Mutating a nanobody against an ArsR family transcriptional regulator

The target is an ArsR family transcriptional regulator from Halobacteriales.

Target sequence: MSPPEGDLATPPLAQVFVYPARVKFLAVLADNPNESFSATELAEHAGTAASTWTSHRDDLLELELVDEIDTEGAYSEYSLAPTAHAQLLRQLSEDLDAVLYELNDPVSDAIGGFAQ

Starting nanobody, numbered sequentially rather than by an antibody scheme: EVQLVESGGGLVQPGGSLRLSCAASGFTFSDYDMYWVRQAPGKGLEWVATIRKDGDKKYYVDSVKGRFTISRDNAKKSLYLQMNSLRAEDTAVYYCARTGPRDPDSGGGRSLFAYRGQGTLVTVSS

Predicted starting complex, target first:
Amino acid sequence: MSPPEGDLATPPLAQVFVYPARVKFLAVLADNPNESFSATELAEHAGTAASTWTSHRDDLLELELVDEIDTEGAYSEYSLAPTAHAQLLRQLSEDLDAVLYELNDPVSDAIGGFAQ
Amino acid sequence: EVQLVESGGGLVQPGGSLRLSCAASGFTFSDYDMYWVRQAPGKGLEWVATIRKDGDKKYYVDSVKGRFTISRDNAKKSLYLQMNSLRAEDTAVYYCARTGPRDPDSGGGRSLFAYRGQGTLVTVSS
């Protein structure tokens, strides 16, 4: 995506995460960082059609956020990439889970609303 | 049968160095990406480093970047981890790892680190 000079102003997060489906696939992988999934399994866990995964697969591989793993058969599996930037998504997901737990915990709201 | 045998662990002072080795057999080593993972006492497995099957790309968890170097020798079917500037937090059992087999009846994912050896203990203590 390269509009005249304006593409240099587009923030990387906006470029990468403009598609909600990508966020869904990456969330499944970030929540299961030590596992690999077939395309069908990944789409099912993400709540998308398999064709939606196919539409985003090559871009996610090129971004090195997803890794493709050859299997013994004629199909591939996918995991969270071993790159530093993909692993930061795992850490971010864990941190956000803690924040969301605090926001949704009725006891935390009643007692810890003024903490630190 | 897939076999991975780690060695080279030991007791070392903070700031010291160790070199871990992993001997692989029972599979075509050069066909697989390889991993180092570690398990600190009472914790789960933590990914440490990855090296692609060709040795062309290497990846590290942030806490070891600049201190650890993963390497492989496909002719010797061996994987290595050079650990420099060791810290107490690096204390763990270290395993080399390879992806496990696929269970087509499973609805869940396949473990990336299912094949591991016995591990080699690294203790960093003053």

All structures and effects on binding described here are computed, not measured.

1. The mutation R52→K changes a residue in the binder's CDR2 that forms a salt bridge with target D67. The variant ranks better than the start and becomes the best design so far. Lysine keeps the bridge and adds a hydrogen bond to the backbone of target E68, while the backbone of binder G107 gains one to target H45. The slimmer cation may fit this site more easily.

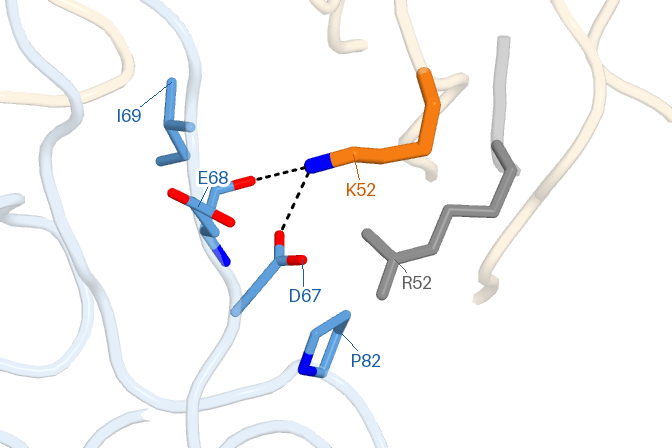
R52→K beside target D67, E68 and I69, with the old side chain gray, the new one orange and target residues blue. Each close-up shows one of several predicted models, with close polar atoms joined by dashes; the text follows the consensus of the predictions, so the two can differ.

2. In CDR1, Y35→G removes a ring that only grazes target I69. This variant ranks far worse and is set aside. No reliable binding pose emerges. So light a contact hardly explains the loss, and the tyrosine may instead support the binder's own loops.

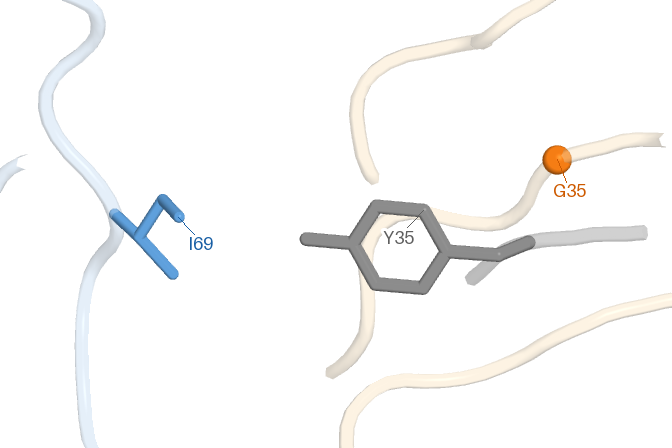
Y35→G near target I69.

3. In CDR3, F113→D puts an acid in place of a ring lying against target N34. The variant scores far below the best design so far, and its position on the target becomes uncertain. A small, charged group is probably a poor substitute for the ring's broad nonpolar surface.

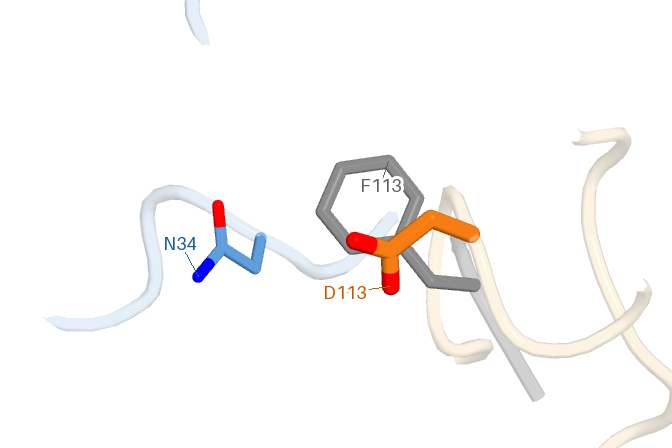
F113→D beside target N34.

4. Y59→V shortens a CDR2 residue that rests on target P82. The result is expected to be a weaker binder and is not kept. Valine still meets P82, and binder R110 gains a salt bridge with target E72. Aromatic rings stack well on proline, an arrangement that valine presumably cannot match.

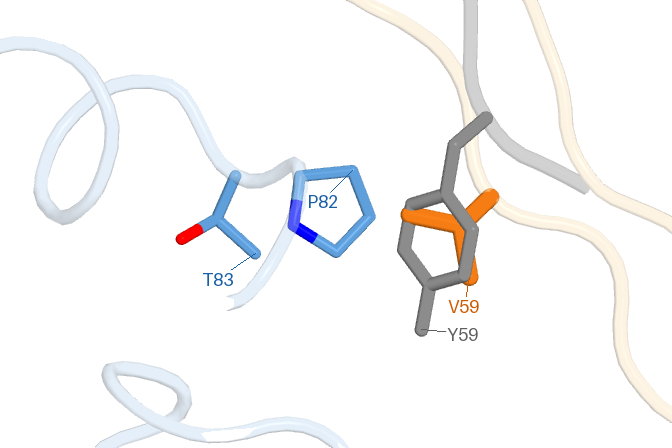
Y59→V beside target P82 and T83.

5. R102→N replaces the CDR3 arginine that pairs with target E41. The variant ranks about the same, so R102 stays. Asparagine hydrogen-bonds to target T71 and lies against T71 and Y75. Binder R110 gains a hydrogen bond to target S36 and binder L112 reaches target S79, but binder K52 loses its bond to target E68. The gains and losses appear to cancel.

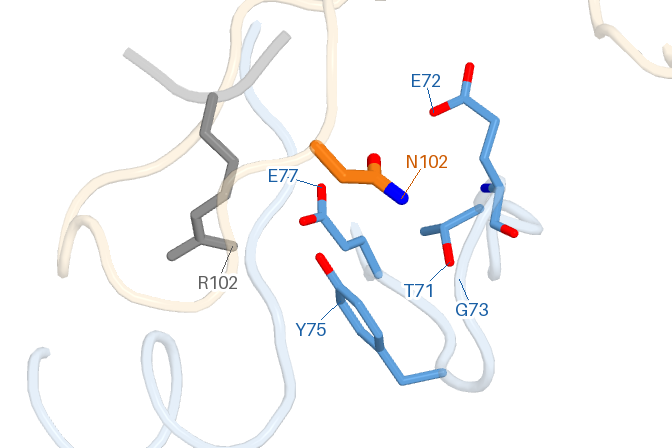
R102→N near target T71, Y75 and E77, with the old binder laid onto the new pose.

6. G108→L, S111→D and F113→S alter CDR3 together. G108 brushes target F37, E41 and H45, S111 brushes target N34 and E35, and F113 rests on N34. The combination ranks far worse and is dropped. It yields no dependable model of the complex. Losing the F113 ring could be enough, as variant 3 suggests, but the effects cannot be separated.

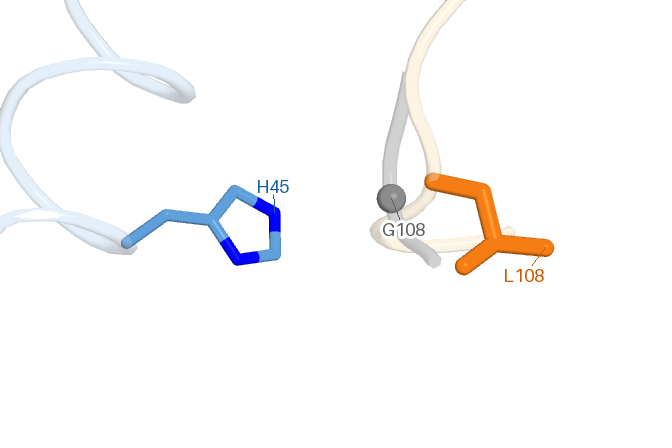
G108→L near target H45.

7. This variant combines D33→K in CDR1 with L112→H and F113→Q in CDR3. D33 sits near the like charge of target D67. L112 makes a backbone-to-backbone hydrogen bond with target N34 and nestles against N34 and E35, while F113 also touches N34. The variant scores far below the best design so far, with no convincing pose. Any benefit from reversing the charge is probably outweighed by making two hydrophobic residues polar.

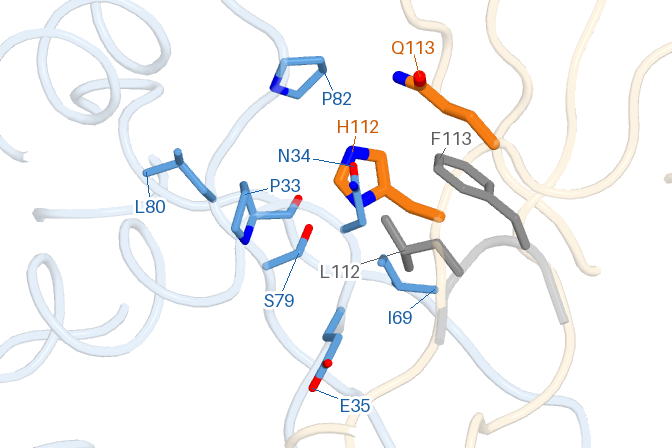
L112→H and F113→Q near target P33, N34, E35 and S79.

8. L112→Y, made alone, enlarges the leucine that lies against target N34 and E35. A far weaker binder is expected, and leucine stays. The variant cannot be placed on the target with confidence, which suggests that the site has no room for a long, rigid ring with a polar tip.

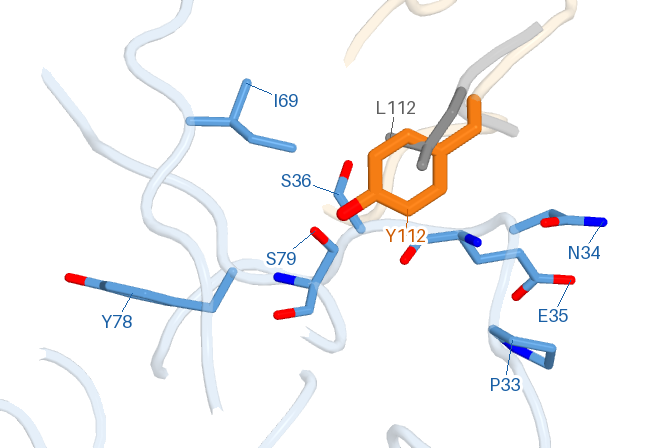
L112→Y among target N34, E35, I69 and S79, with the variant laid onto the earlier design's pose.

9. Y35→R, G108→A and R110→L come together. Y35 lightly touches target I69, and G108 skims target F37, E41 and H45. R110, in CDR3, pairs its backbone with that of target S36 and lies along target E77 in a salt bridge. The variant ranks far worse and is discarded. No trustworthy pose is found. Losing either the Y35 ring or the R110 charge is a plausible cause, though neither is isolated here.

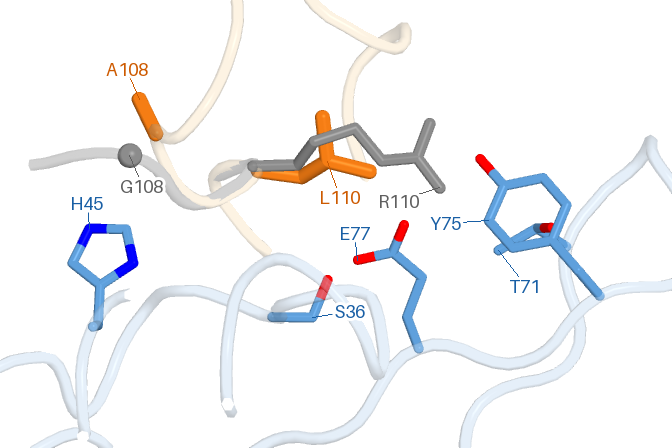
R110→L and G108→A near target S36, H45, Y75 and E77.

10. Y32→F in CDR1 accompanies R102→H and G108→A. Y32 rests on target E72 and hydrogen-bonds to it, R102 bridges to target E41, and G108 grazes target F37, E41 and H45. The variant scores above the best design so far, and all three mutations are carried forward. H102 lies against E41 and hydrogen-bonds to it, whereas F32 only brushes E72 and A108 only brushes target E35 and F37. Histidine is the likeliest contributor, but this variant alone cannot assign credit.

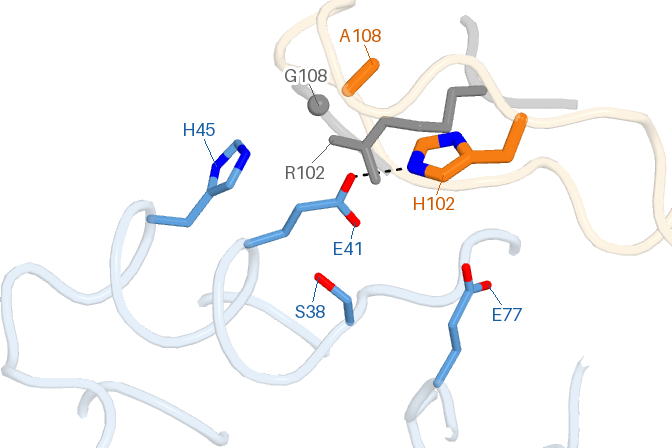
R102→H and G108→A near target S38, E41, H45 and E77.

11. A108→G reverts the alanine that lightly touches target E35 and F37. The ranking is essentially unchanged, and A108 is retained. Glycine makes the same faint contacts and also skims target E41 and H45. The methyl group therefore seems to contribute little to variant 10.

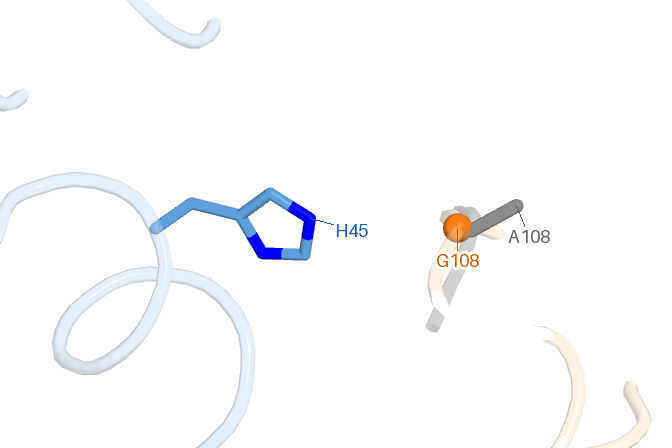
A108→G near target H45.

12. H102→R reverts the histidine that sits against target E41 and hydrogen-bonds to it. This variant ranks worse, so histidine stays. Arginine turns toward target T71 and Y75 and forms a salt bridge with target E77. Binder K53 loses its contact with target D70, and binder G109 its backbone hydrogen bond to target E35. The reversion supports a role for H102, whose compact ring may engage E41 without disturbing other contacts.

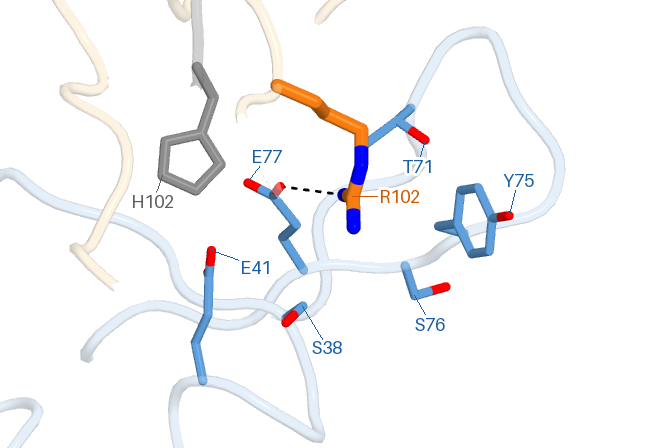
H102→R among target E41, T71, Y75 and E77.

13. F32→L, G109→E and L112→I are combined. F32 grazes target E72, the G109 backbone bonds to target E35, and L112 lies on target N34 and E35. The variant is expected to be a weaker binder and is not kept. L32 settles against target T71 and E72, and I112 keeps the leucine's contacts while adding target I69. Binder R98 and H102 gain contacts with target E72 and E77, respectively. However, E109 has no lasting contact, and the links from binder G107 to target H45 and, by salt bridge, from binder R110 to target E77 disappear. An acid placed near E35 may unsettle the loop, although the other mutations could share the blame.

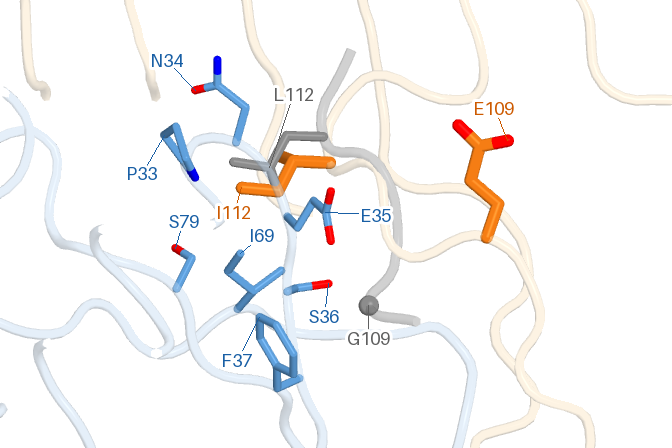
L112→I and G109→E near target N34, E35, F37 and I69.

14. K52→R reverts the lysine that engages target D67 and the backbone of target E68. The variant scores below the best design so far, and lysine stays. Arginine keeps only the salt bridge, and binder K53 no longer rests on target D70. As in variant 1, the shape of the side chain seems to matter even when its charge is unchanged.

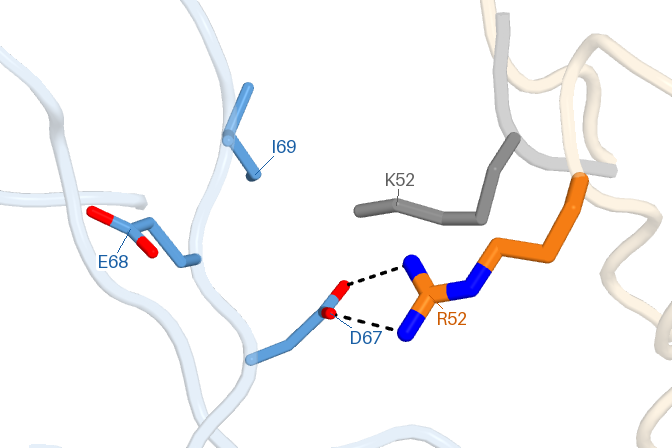
K52→R beside target D67, E68 and I69.

15. A114→G trims a CDR3 residue that has no persistent contact with the target. The variant ranks better and becomes the best design so far. Glycine makes no lasting contact either, but binder L112 now reaches target S79, while binder K53 loses its packing against target D70. The effect is probably indirect, with a more flexible backbone letting the loop settle.

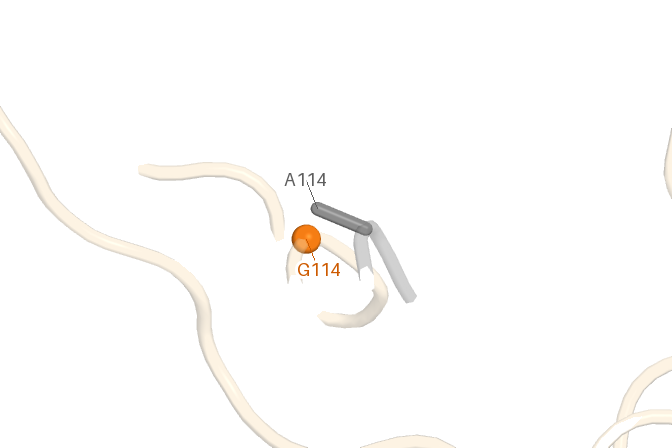
A114→G, with no target residue close enough to be drawn.

16. Y59→M exchanges the ring lying on target P82 and T83 for a flexible chain. A weaker binder is predicted, so tyrosine remains. Methionine touches P82 but not T83. Together with the valine result, this suggests that the site prefers a flat aromatic face to hydrophobic bulk alone.

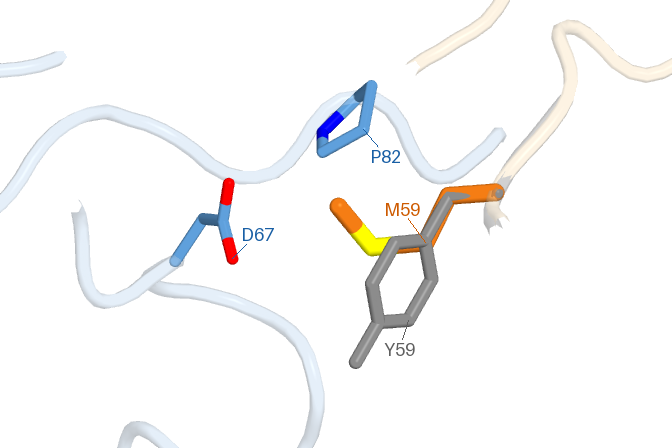
Y59→M near target D67 and P82, with the old binder laid onto the new pose.

17. R110→W replaces an arginine with several target partners: it pairs backbones with S36, lies against T71 and E77, hydrogen-bonds to Y75 and forms a salt bridge with E77. The variant ranks far worse and is rejected. Tryptophan keeps the backbone pairing, rests on E77 and hydrogen-bonds to it, but loses the salt bridge and the T71 and Y75 contacts. Binder G109 also lets go of target E35, although binder L112 gains target I69. A neutral ring apparently cannot replace arginine's reach and charge.

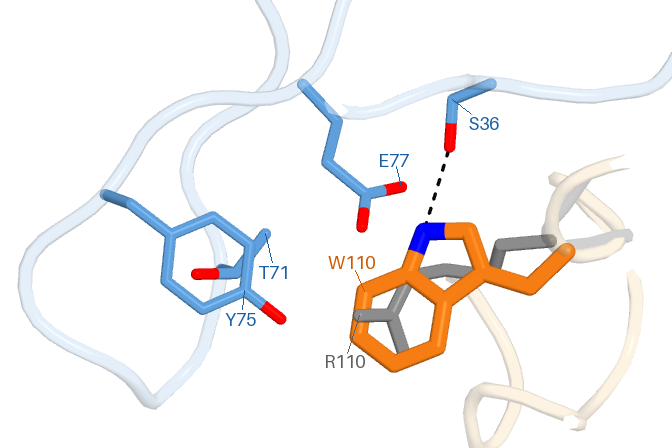
R110→W among target S36, T71, Y75 and E77.

The best design overall is variant 15, which carries Y32→F, R52→K, R102→H, G108→A and A114→G. It ranks far better than the start, and its interface is predicted with confidence.

Final sequence: EVQLVESGGGLVQPGGSLRLSCAASGFTFSDFDMYWVRQAPGKGLEWVATIKKDGDKKYYVDSVKGRFTISRDNAKKSLYLQMNSLRAEDTAVYYCARTGPHDPDSGAGRSLFGYRGQGTLVTVSS

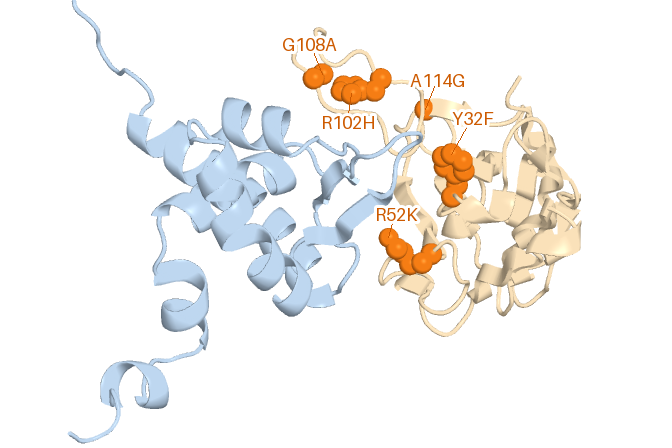
The final complex, with the target pale blue, the binder pale orange and the side chains that differ from the start as orange spheres.

The predictions favor a binder that meets this acidic surface with well-fitted cations and hydrogen-bonding groups. These are arginine at 110 for target E77, lysine at 52 for target D67, and histidine rather than arginine at 102 for target E41. Binder K53 also bridges to target D70 in the final model, though no variant tests it.

CDR3 carries much of the interface through its backbone, with binder G107, G109, R110 and L112 bonding to target H45, E35, S36 and N34, respectively. Around these bonds, the models favor leucine at 112 and phenylalanine at 113 against target N34, and glycine at 114. Binder Y59 and the untested framework residue W47 supply aromatic faces for target P82. Binder Y35 is worth keeping despite its slight contact, while position 108 accepts glycine or alanine.

The predictions disfavor removing the rings at binder positions 35, 59 and 113, placing a bulky aromatic at 110 or 112 and, less certainly, introducing an acid at 109.